# Substitutions at the binder's face: a nuclear transport factor 2 family protein

The target is a nuclear transport factor 2 family protein from Nocardioides ochotonae.

Target sequence: MAVTPERIRAVVEQYVELIGRGDADEIAGLYADGASLEDPVGREPLTGREQIRKFYANLAGADISTRLFEVRICGNEAVFHFEVATRAGDASYTVAPIDLMSFDEQGRITSMRAFWSQTDMKVS

Starting binder, a minibinder of 67 residues: SGLTKESLLAIAENPMGEPDPDDPEEVHAARILFSSFPEWWEAFKERVAAGEADPVDIFEEIVGANQ

In silico complex, binder last:
């Protein structure tokens, strides 16, 4: 059975919200077993929930806000653009990646590739 | 300031390590930046090893140079 666009959109919205909360267990819980994560594109891909959980554990304790700009869904894939702002005292570090996600029939993320680089980061 | 030589060096040694919830905001932000930009790791480590400047100053220069 195919995953619905409504389910995919809900997962994308949940992902963006969870990034802002920095809860690595909940974020990794969105992924399928054996899923891959390439963030940003060009880094060694991470595979499996434990590696993915450790990646997102880096967000813990940080003051993060997020905003979803746009999402497009075709079949079992989504491309979306969102903003991540990390505040540290008087400074804020902001990146707005464009992510490509693939989903299985249960709505779990099977592959995630985030398009951004150091030149996209703003300090304000 | 919560950003110290010791905290930056600890992050550089284990960027995928578990964060300490008692760390200051600046340490949490630095960990995210270091884990996101591997080339900053190499530049930072090389300059610290060379004794070029205080690691906090080196970190801030690298971050600022990418604006």
């Amino acid at each position: 059975m195919a995953v619905t666009p409504e389910r995919i959109r809900a997962v994308v919205e949940q992902y963006v919200e969870l990034i802002g909360r920095g809860d690595a267990d909940e974020i990794a819980g969105l992924y399928a077993d054996g899923a891959s994560l390439e963030d940003p594109v060009g880094r060694e891909p991470l595979t499996g929930r434990e590696q993915i959980r450790k990646f997102y554990a880096n967000l813990a304790g940080a003051d993060i806000s997020t905003r979803l700009f746009e999402v497009r869904i075709c079949g079992n894939e989504a491309v979306f653009h969102f903003e991540v702002a990390t505040r540290a005292g008087d400074a804020s570090y902001t990146v707005a990646p464009i992510d490509l996600m693939s989903f299985d029939e249960q709505g779990r993320i099977t592959s995630m590739r985030a398009f951004w680089s150091q030149t996209d980061m703003k300090v304000s | 300031s919560g950003l110290t030589k010791e905290s930056l060096l600890a992050i550089a040694e284990n960027p995928m390590g578990e964060p300490d919830p008692d760390d200051p905001e600046e340490v949490h932000a630095a960990r995210i930046l270091f884990s996101s930009f591997p080339e900053w790791w190499e530049a930072f480590k090389e300059r610290v090893a060379a004794g070029e400047a205080d690691p906090v100053d080196i970190f801030e220069e690298i971050v600022g140079a990418n604006q």

Every structure and every outcome below is computed, not measured, so real binding could turn out differently.

## P15R/E18A

The starting design is the first incumbent, and its placement on the target is not predicted with confidence, so the old contacts of Pro15 and Glu18, both in a binder loop, cannot be stated. One substitution brings in a positive charge; the other removes a negative one. Can you tell me whether P15R/E18A improves or worsens binding to the target?

Worsens it, by prediction. The incumbent stays. Arg15 and Ala18 have no reliably placed contacts either. The pair shifts the loop's charge by two units, which may matter, but nothing here separates one substitution from the other.

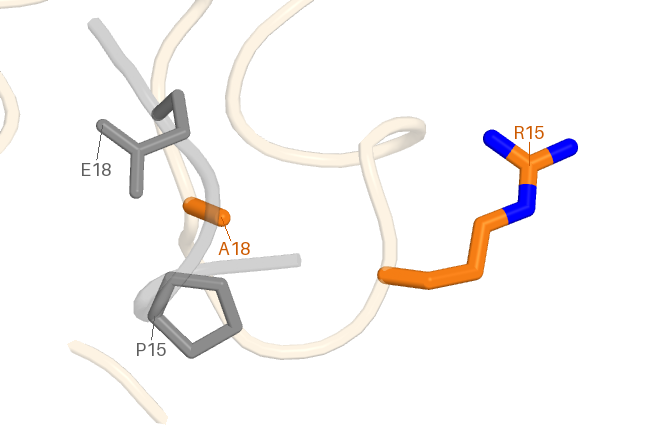
Close-up of P15R/E18A, with old side chains in gray and new ones in orange, the old binder laid onto the new pose; no target residue (blue) is near enough to be drawn. Throughout, dashed lines are the polar contacts of just the one model drawn; a bond that most other predictions lack is treated as absent in the text.

## F37D/P38E

Phe37 sits in the loop after binder helix 2, and Pro38 begins helix 3. Neither has a dependable contact to report in the incumbent, still the starting design. Both become acidic. For the F37D/P38E variant, indicate the direction of any change in binding to the target.

Downward: binding is predicted to deteriorate. The incumbent stays. The new residues have no confident placement. A likely reason is that two negative charges replace two nonpolar side chains, though the share of each is unknown.

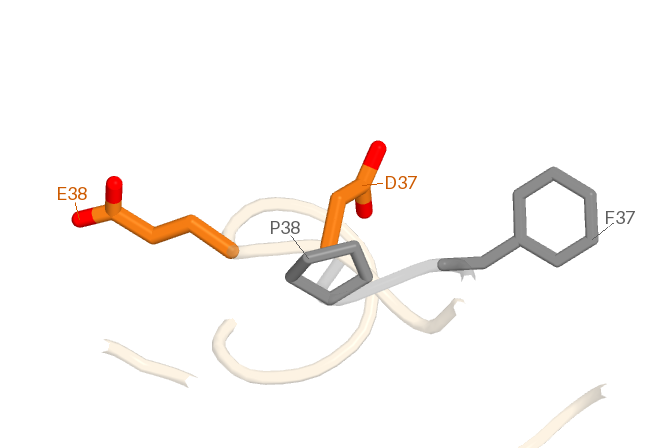
Close-up of F37D/P38E, the old binder laid onto the new pose, with no target residue near enough to be drawn.

## F37L

Here Phe37 changes alone, from a large aromatic side chain to a smaller greasy one. Its contacts in the incumbent remain uncertain. Could F37L give the binder a tighter hold on the target?

No, the predicted hold stays similar, and the incumbent is kept. Leu37 is placed against the target's Trp116 and Gln118. Leucine is still hydrophobic, which probably explains why little changes: an aromatic ring does not seem essential here.

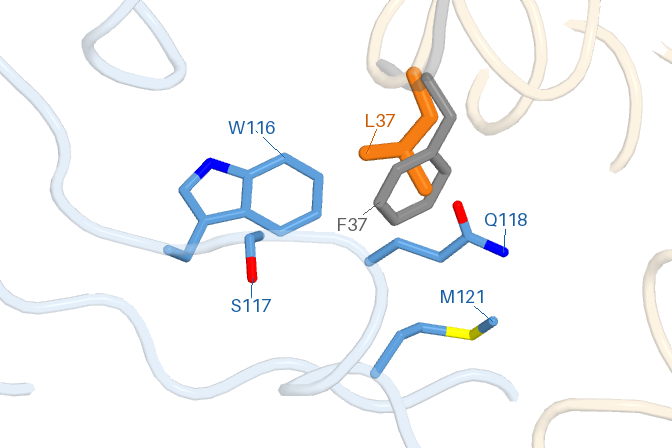
Close-up of F37L, with the target's Trp116, Ser117, Gln118 and Met121 drawn.

## E18D

Glu18, in the loop before helix 2, has no clear target contact in the incumbent. Aspartate keeps the negative charge on a shorter side chain. Would the E18D variant outcompete the incumbent for the target?

Plausibly not; the two look evenly matched in the predictions, and the incumbent stays. Asp18 has no confidently placed contact. The unchanged charge fits the unchanged outcome.

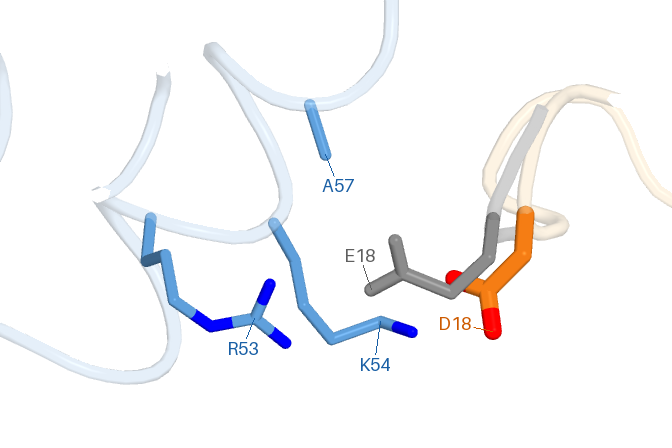
Close-up of E18D, with the target's Arg53, Lys54 and Ala57 drawn.

## R31E

Arg31 lies in binder helix 2. The incumbent's pose is too uncertain to say what it touches. The substitution swaps a positive charge for a negative one. Can you tell me whether R31E improves or worsens binding to the target?

It is predicted to worsen it, and the candidate is dropped. Glu31 gains no contact that can be relied on. The likeliest reason is the reversed charge, although the contacts cannot confirm it.

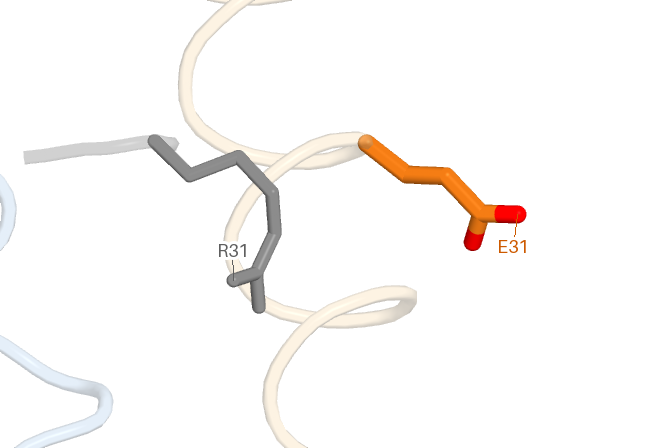
Close-up of R31E, the old binder laid onto the new pose, with no target residue near enough to be drawn.

## W40Y

Trp40 is in binder helix 3, its contacts in the incumbent unresolved. Tyrosine is also aromatic, but smaller and with a hydroxyl group. For the W40Y variant, indicate the direction of any change in binding to the target.

No directional change is predicted, so the incumbent stays. Tyr40's own contacts are not confidently placed. Keeping an aromatic ring may be enough to hold the outcome level.

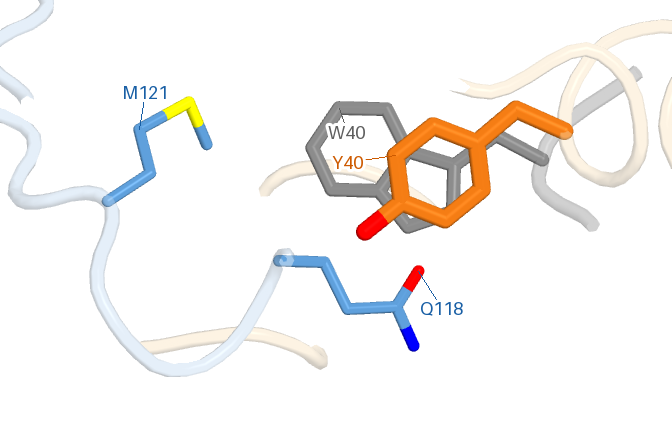
Close-up of W40Y, with the target's Gln118 and Met121 drawn.

## I32D

Ile32 is a greasy residue in helix 2, again without a confident contact in the incumbent. Aspartate is smaller and charged. Could I32D give the binder a tighter hold on the target?

No, a looser hold is expected, and the incumbent remains. Asp32 has no trustworthy contact. Trading a hydrophobic side chain for a charged one is the probable cause.

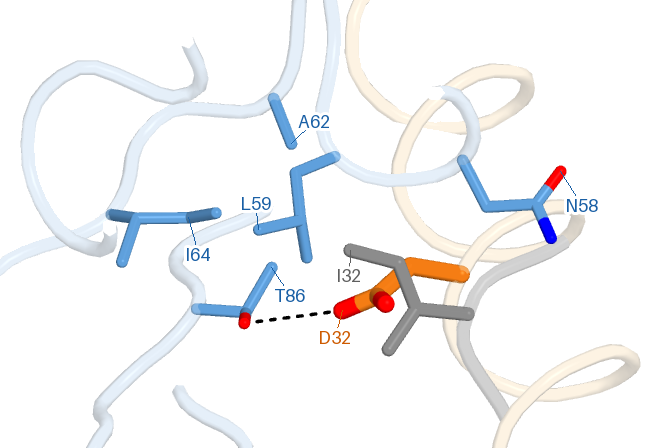
Close-up of I32D, with the target's Asn58, Leu59, Ala62, Ile64 and Thr86 drawn.

## E25Q

Glu25 is near the start of helix 2, and its partners in the incumbent, the starting design, are unclear. Glutamine is nearly the same size but carries no charge. Would the E25Q variant outcompete the incumbent for the target?

Yes, plausibly it would: the prediction is plainly better, and E25Q becomes the new incumbent. The side chain of Gln25 hydrogen-bonds to the backbone of the target's Gly61 and Asp63, and it also lies against Ala62 and Ala88. Removing a negative charge close to the acidic Asp63 may be what helps.

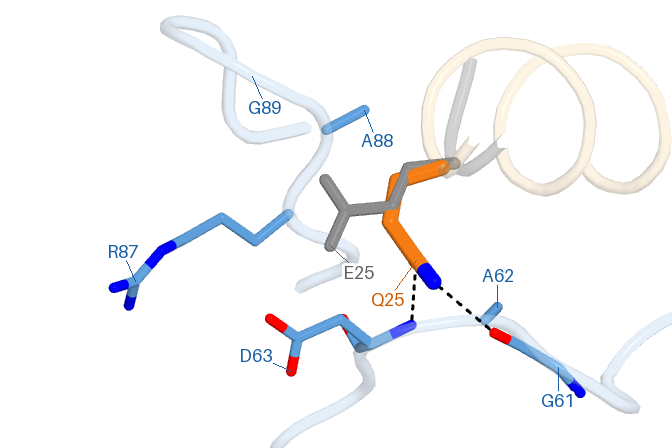
Close-up of E25Q, with the target's Gly61, Ala62, Asp63, Arg87, Ala88 and Gly89 drawn.

## S36W

In the E25Q incumbent, Ser36 sits at the end of helix 2, where its backbone hydrogen-bonds to the target's Arg43. Tryptophan adds a large aromatic side chain. Can you tell me whether S36W improves or worsens binding to the target?

Neither; it is predicted to be neutral, and the incumbent stays. The backbone bond to Arg43 survives, and Trp36 reaches the target's Tyr93, Val95 and Trp116. Elsewhere, Ile32 gains contact with Thr86, and Asn66 a hydrogen bond to Gln118. The contacts do not explain why all this brings no predicted gain.

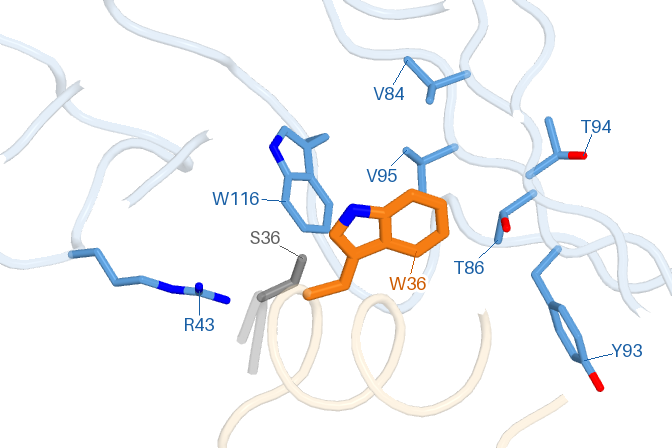
Close-up of S36W, with the target's Arg43, Val84, Thr86, Tyr93, Thr94, Val95 and Trp116 drawn.

## R31H/L33I

Both residues are in helix 2. In the incumbent, Arg31 rests on the target's Asn58, and Leu33 on Tyr93. Histidine is smaller than arginine, while isoleucine is a differently branched leucine. For the R31H/L33I variant, indicate the direction of any change in binding to the target.

Downward: the predicted binding deteriorates, and the incumbent stays. Neither new residue keeps a confidently placed contact. Histidine's shorter reach may contribute, but the two substitutions came together and the loss cannot be divided between them.

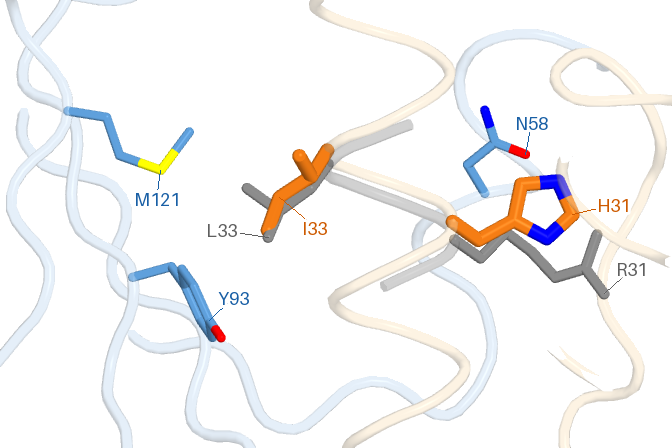
Close-up of R31H/L33I, with the target's Asn58, Tyr93 and Met121 drawn.

## P15A

Pro15, in the loop before helix 2, makes only marginal contact with the target's Asn58 in the incumbent. Alanine is smaller. Could P15A give the binder a tighter hold on the target?

No, a looser hold is predicted, and the incumbent is retained. Ala15 has no lasting contact with the target, and Gln25 loses its contact with Ala62. Alanine's smaller surface may account for the first loss; why Gln25 is affected is not clear.

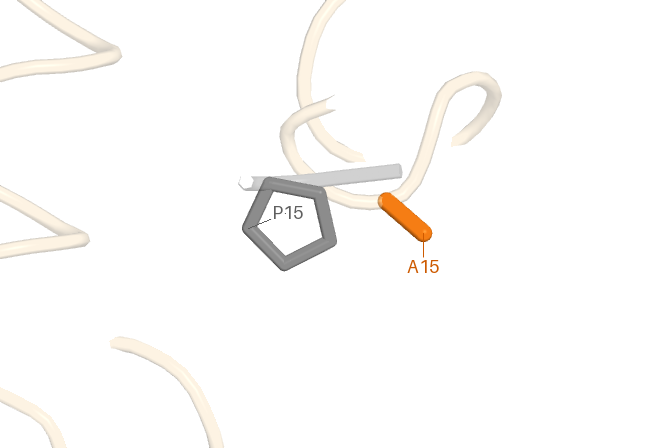
Close-up of P15A, with no target residue near enough to be drawn.

## F37K

In the incumbent, Phe37 lies against the target's Trp116 and Gln118. Lysine replaces its ring with a long, positively charged side chain. Would the F37K variant outcompete the incumbent for the target?

No, plausibly it would lose, and by a large predicted margin. The incumbent stays. Lys37 has no confident contact. A charged side chain is probably a poor partner for a surface that includes Trp116.

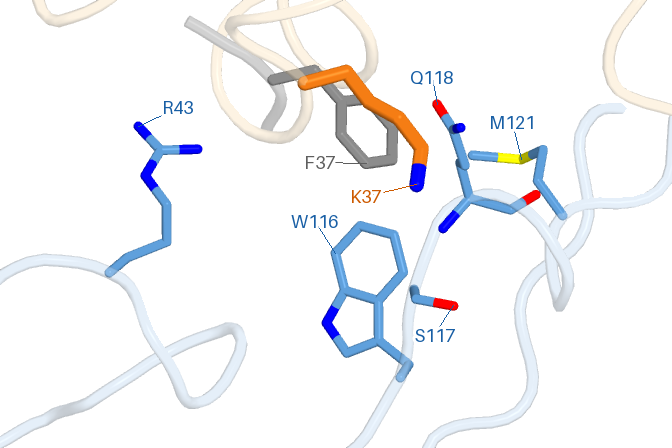
Close-up of F37K, with the target's Arg43, Trp116, Ser117, Gln118 and Met121 drawn.

## S36W/F37I

Two neighbours change in the E25Q incumbent. Ser36 offers a backbone hydrogen bond to the target's Arg43, and Phe37 touches Trp116 and Gln118. Can you tell me whether S36W/F37I improves or worsens binding to the target?

Improves it, plainly, according to the prediction. The new incumbent is E25Q/S36W/F37I. Trp36 keeps the backbone bond and covers the target's Leu59, Val84 and Trp116. Ile37 contacts Trp116, Gln118 and Met121, and Ile32 now meets Asn58. Added hydrophobic surface is a reasonable explanation. Since S36W alone looked neutral, the gain seems to need Ile37, either for itself or for the pairing; F37I was not tried alone.

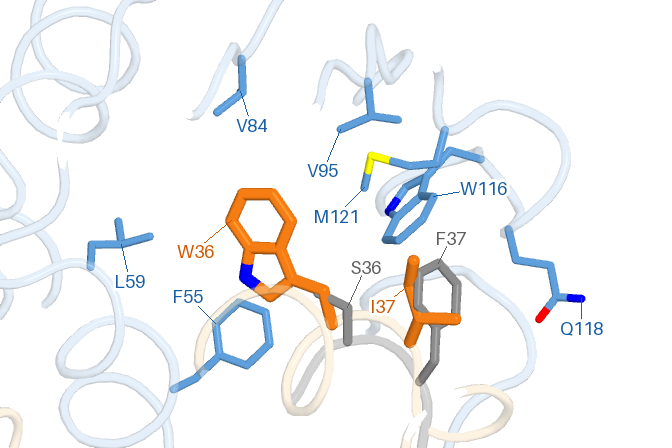
Close-up of S36W/F37I, with the target's Phe55, Leu59, Val84, Val95, Trp116, Gln118 and Met121 drawn.

## E26M

Glu26, in helix 2, only grazes the target's Ala88 and Gly89 in the incumbent. Methionine is uncharged and greasy. For the E26M variant, indicate the direction of any change in binding to the target.

Downward: binding is predicted to deteriorate greatly, and the incumbent stays. Yet Met26 does settle against Ala88, and Gln67 gains a side-chain hydrogen bond to the backbone of Met121 plus contact with Lys122. Ile32 loses Asn58. These contacts do not explain so large a drop.

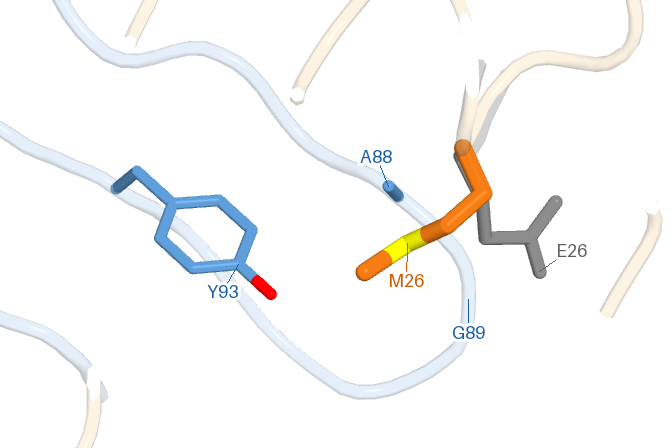
Close-up of E26M, with the target's Ala88, Gly89 and Tyr93 drawn.

## H28Q

In the incumbent, the side chain of His28, in helix 2, hydrogen-bonds to the backbone of the target's Ala60 and rests on Gly61 and Ala62. Glutamine is polar too, but not aromatic. Could H28Q give the binder a tighter hold on the target?

No, a much looser hold is predicted, so the incumbent stays. Gln28 still touches Gly61 and Ala62, and its side chain now bonds to the backbone of Ala62. Around it, Pro19 loses Ala60, while Gln25 loses its bond to Gly61 and its contact with Ala62. Losing the aromatic ring may disturb this patch.

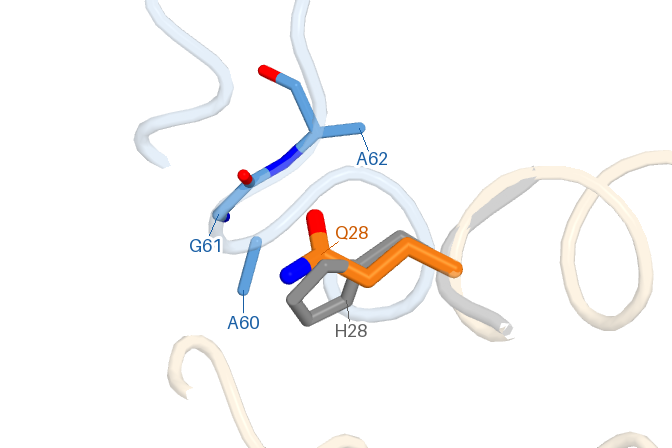
Close-up of H28Q, with the target's Ala60, Gly61 and Ala62 drawn.

## L33M

Leu33, in helix 2, touches the target's Tyr93 and Met121 in the incumbent. Methionine is also hydrophobic, but unbranched and more flexible. Would the L33M variant outcompete the incumbent for the target?

Yes, plausibly it would, with a large predicted gain, and it becomes the new incumbent. Met33 keeps the same two partners. Trp36 adds Met121, and Asn66 forms a backbone-to-backbone hydrogen bond with Val123. Against that, Pro19 loses Ala60, Gln25 loses Ala88, and His28 loses its bond to Ala60. Methionine's flexibility may suit the site, but the contacts explain the gain only in part.

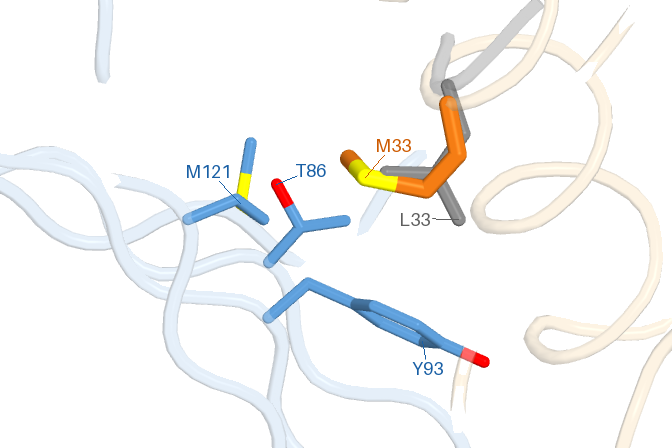
Close-up of L33M, with the target's Thr86, Tyr93 and Met121 drawn.

## The best design

The overall best is the last incumbent, E25Q/L33M/S36W/F37I. It is predicted to bind far better than the starting design, through a confidently placed interface.

Final binder: SGLTKESLLAIAENPMGEPDPDDPQEVHAARIMFSWIPEWWEAFKERVAAGEADPVDIFEEIVGANQ

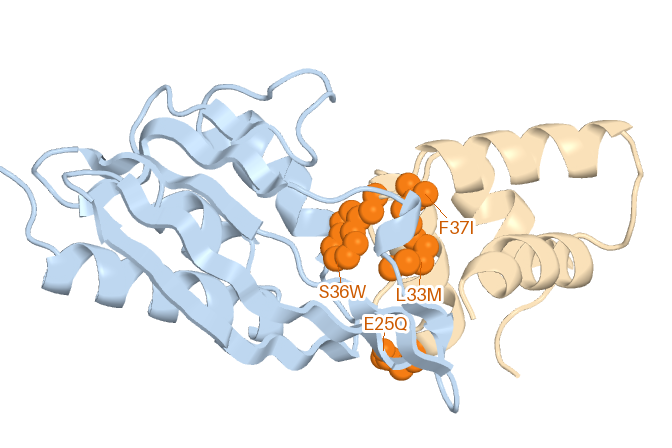
The whole final complex, with the target in pale blue, the binder in pale orange, and the side chains that differ from the start as orange spheres.

## What this target wants from a binder

The predictions favor a helix 2 that is mostly greasy where it meets the target, with a few well-placed polar groups. Ile32 on Asn58 and Leu59, Met33 on Tyr93 and Met121, and Trp36 on Leu59, Val84, Trp116 and Met121 form its hydrophobic core. Position 33 favors methionine over leucine; isoleucine was tried only alongside R31H. Tryptophan at 36 showed its benefit only together with Ile37.

Position 37 wants a hydrophobic side chain beside Trp116 and Gln118. Charge there is best avoided: lysine fared far worse, and aspartate also did poorly, though alongside P38E. Position 40 accepts tryptophan or tyrosine, as far as an early, uncertain pose can tell.

Among the polar positions, uncharged Gln25 is favored over glutamate, bonding to the backbone of Gly61 and Asp63. Arg31, which reaches the backbone of Asn58 and Ala60, is worth keeping; glutamate did worse, and so did histidine in a pair. His28 is favored over glutamine, although its bond to Ala60 appears dispensable. Glu26 is best left alone, for reasons the contacts do not show.

In the loop before helix 2, Pro15 is favored over alanine, and position 18 tolerates either acidic residue. Ser35 and Asn66 make hydrogen bonds in the final design, but neither was varied, so their importance remains open.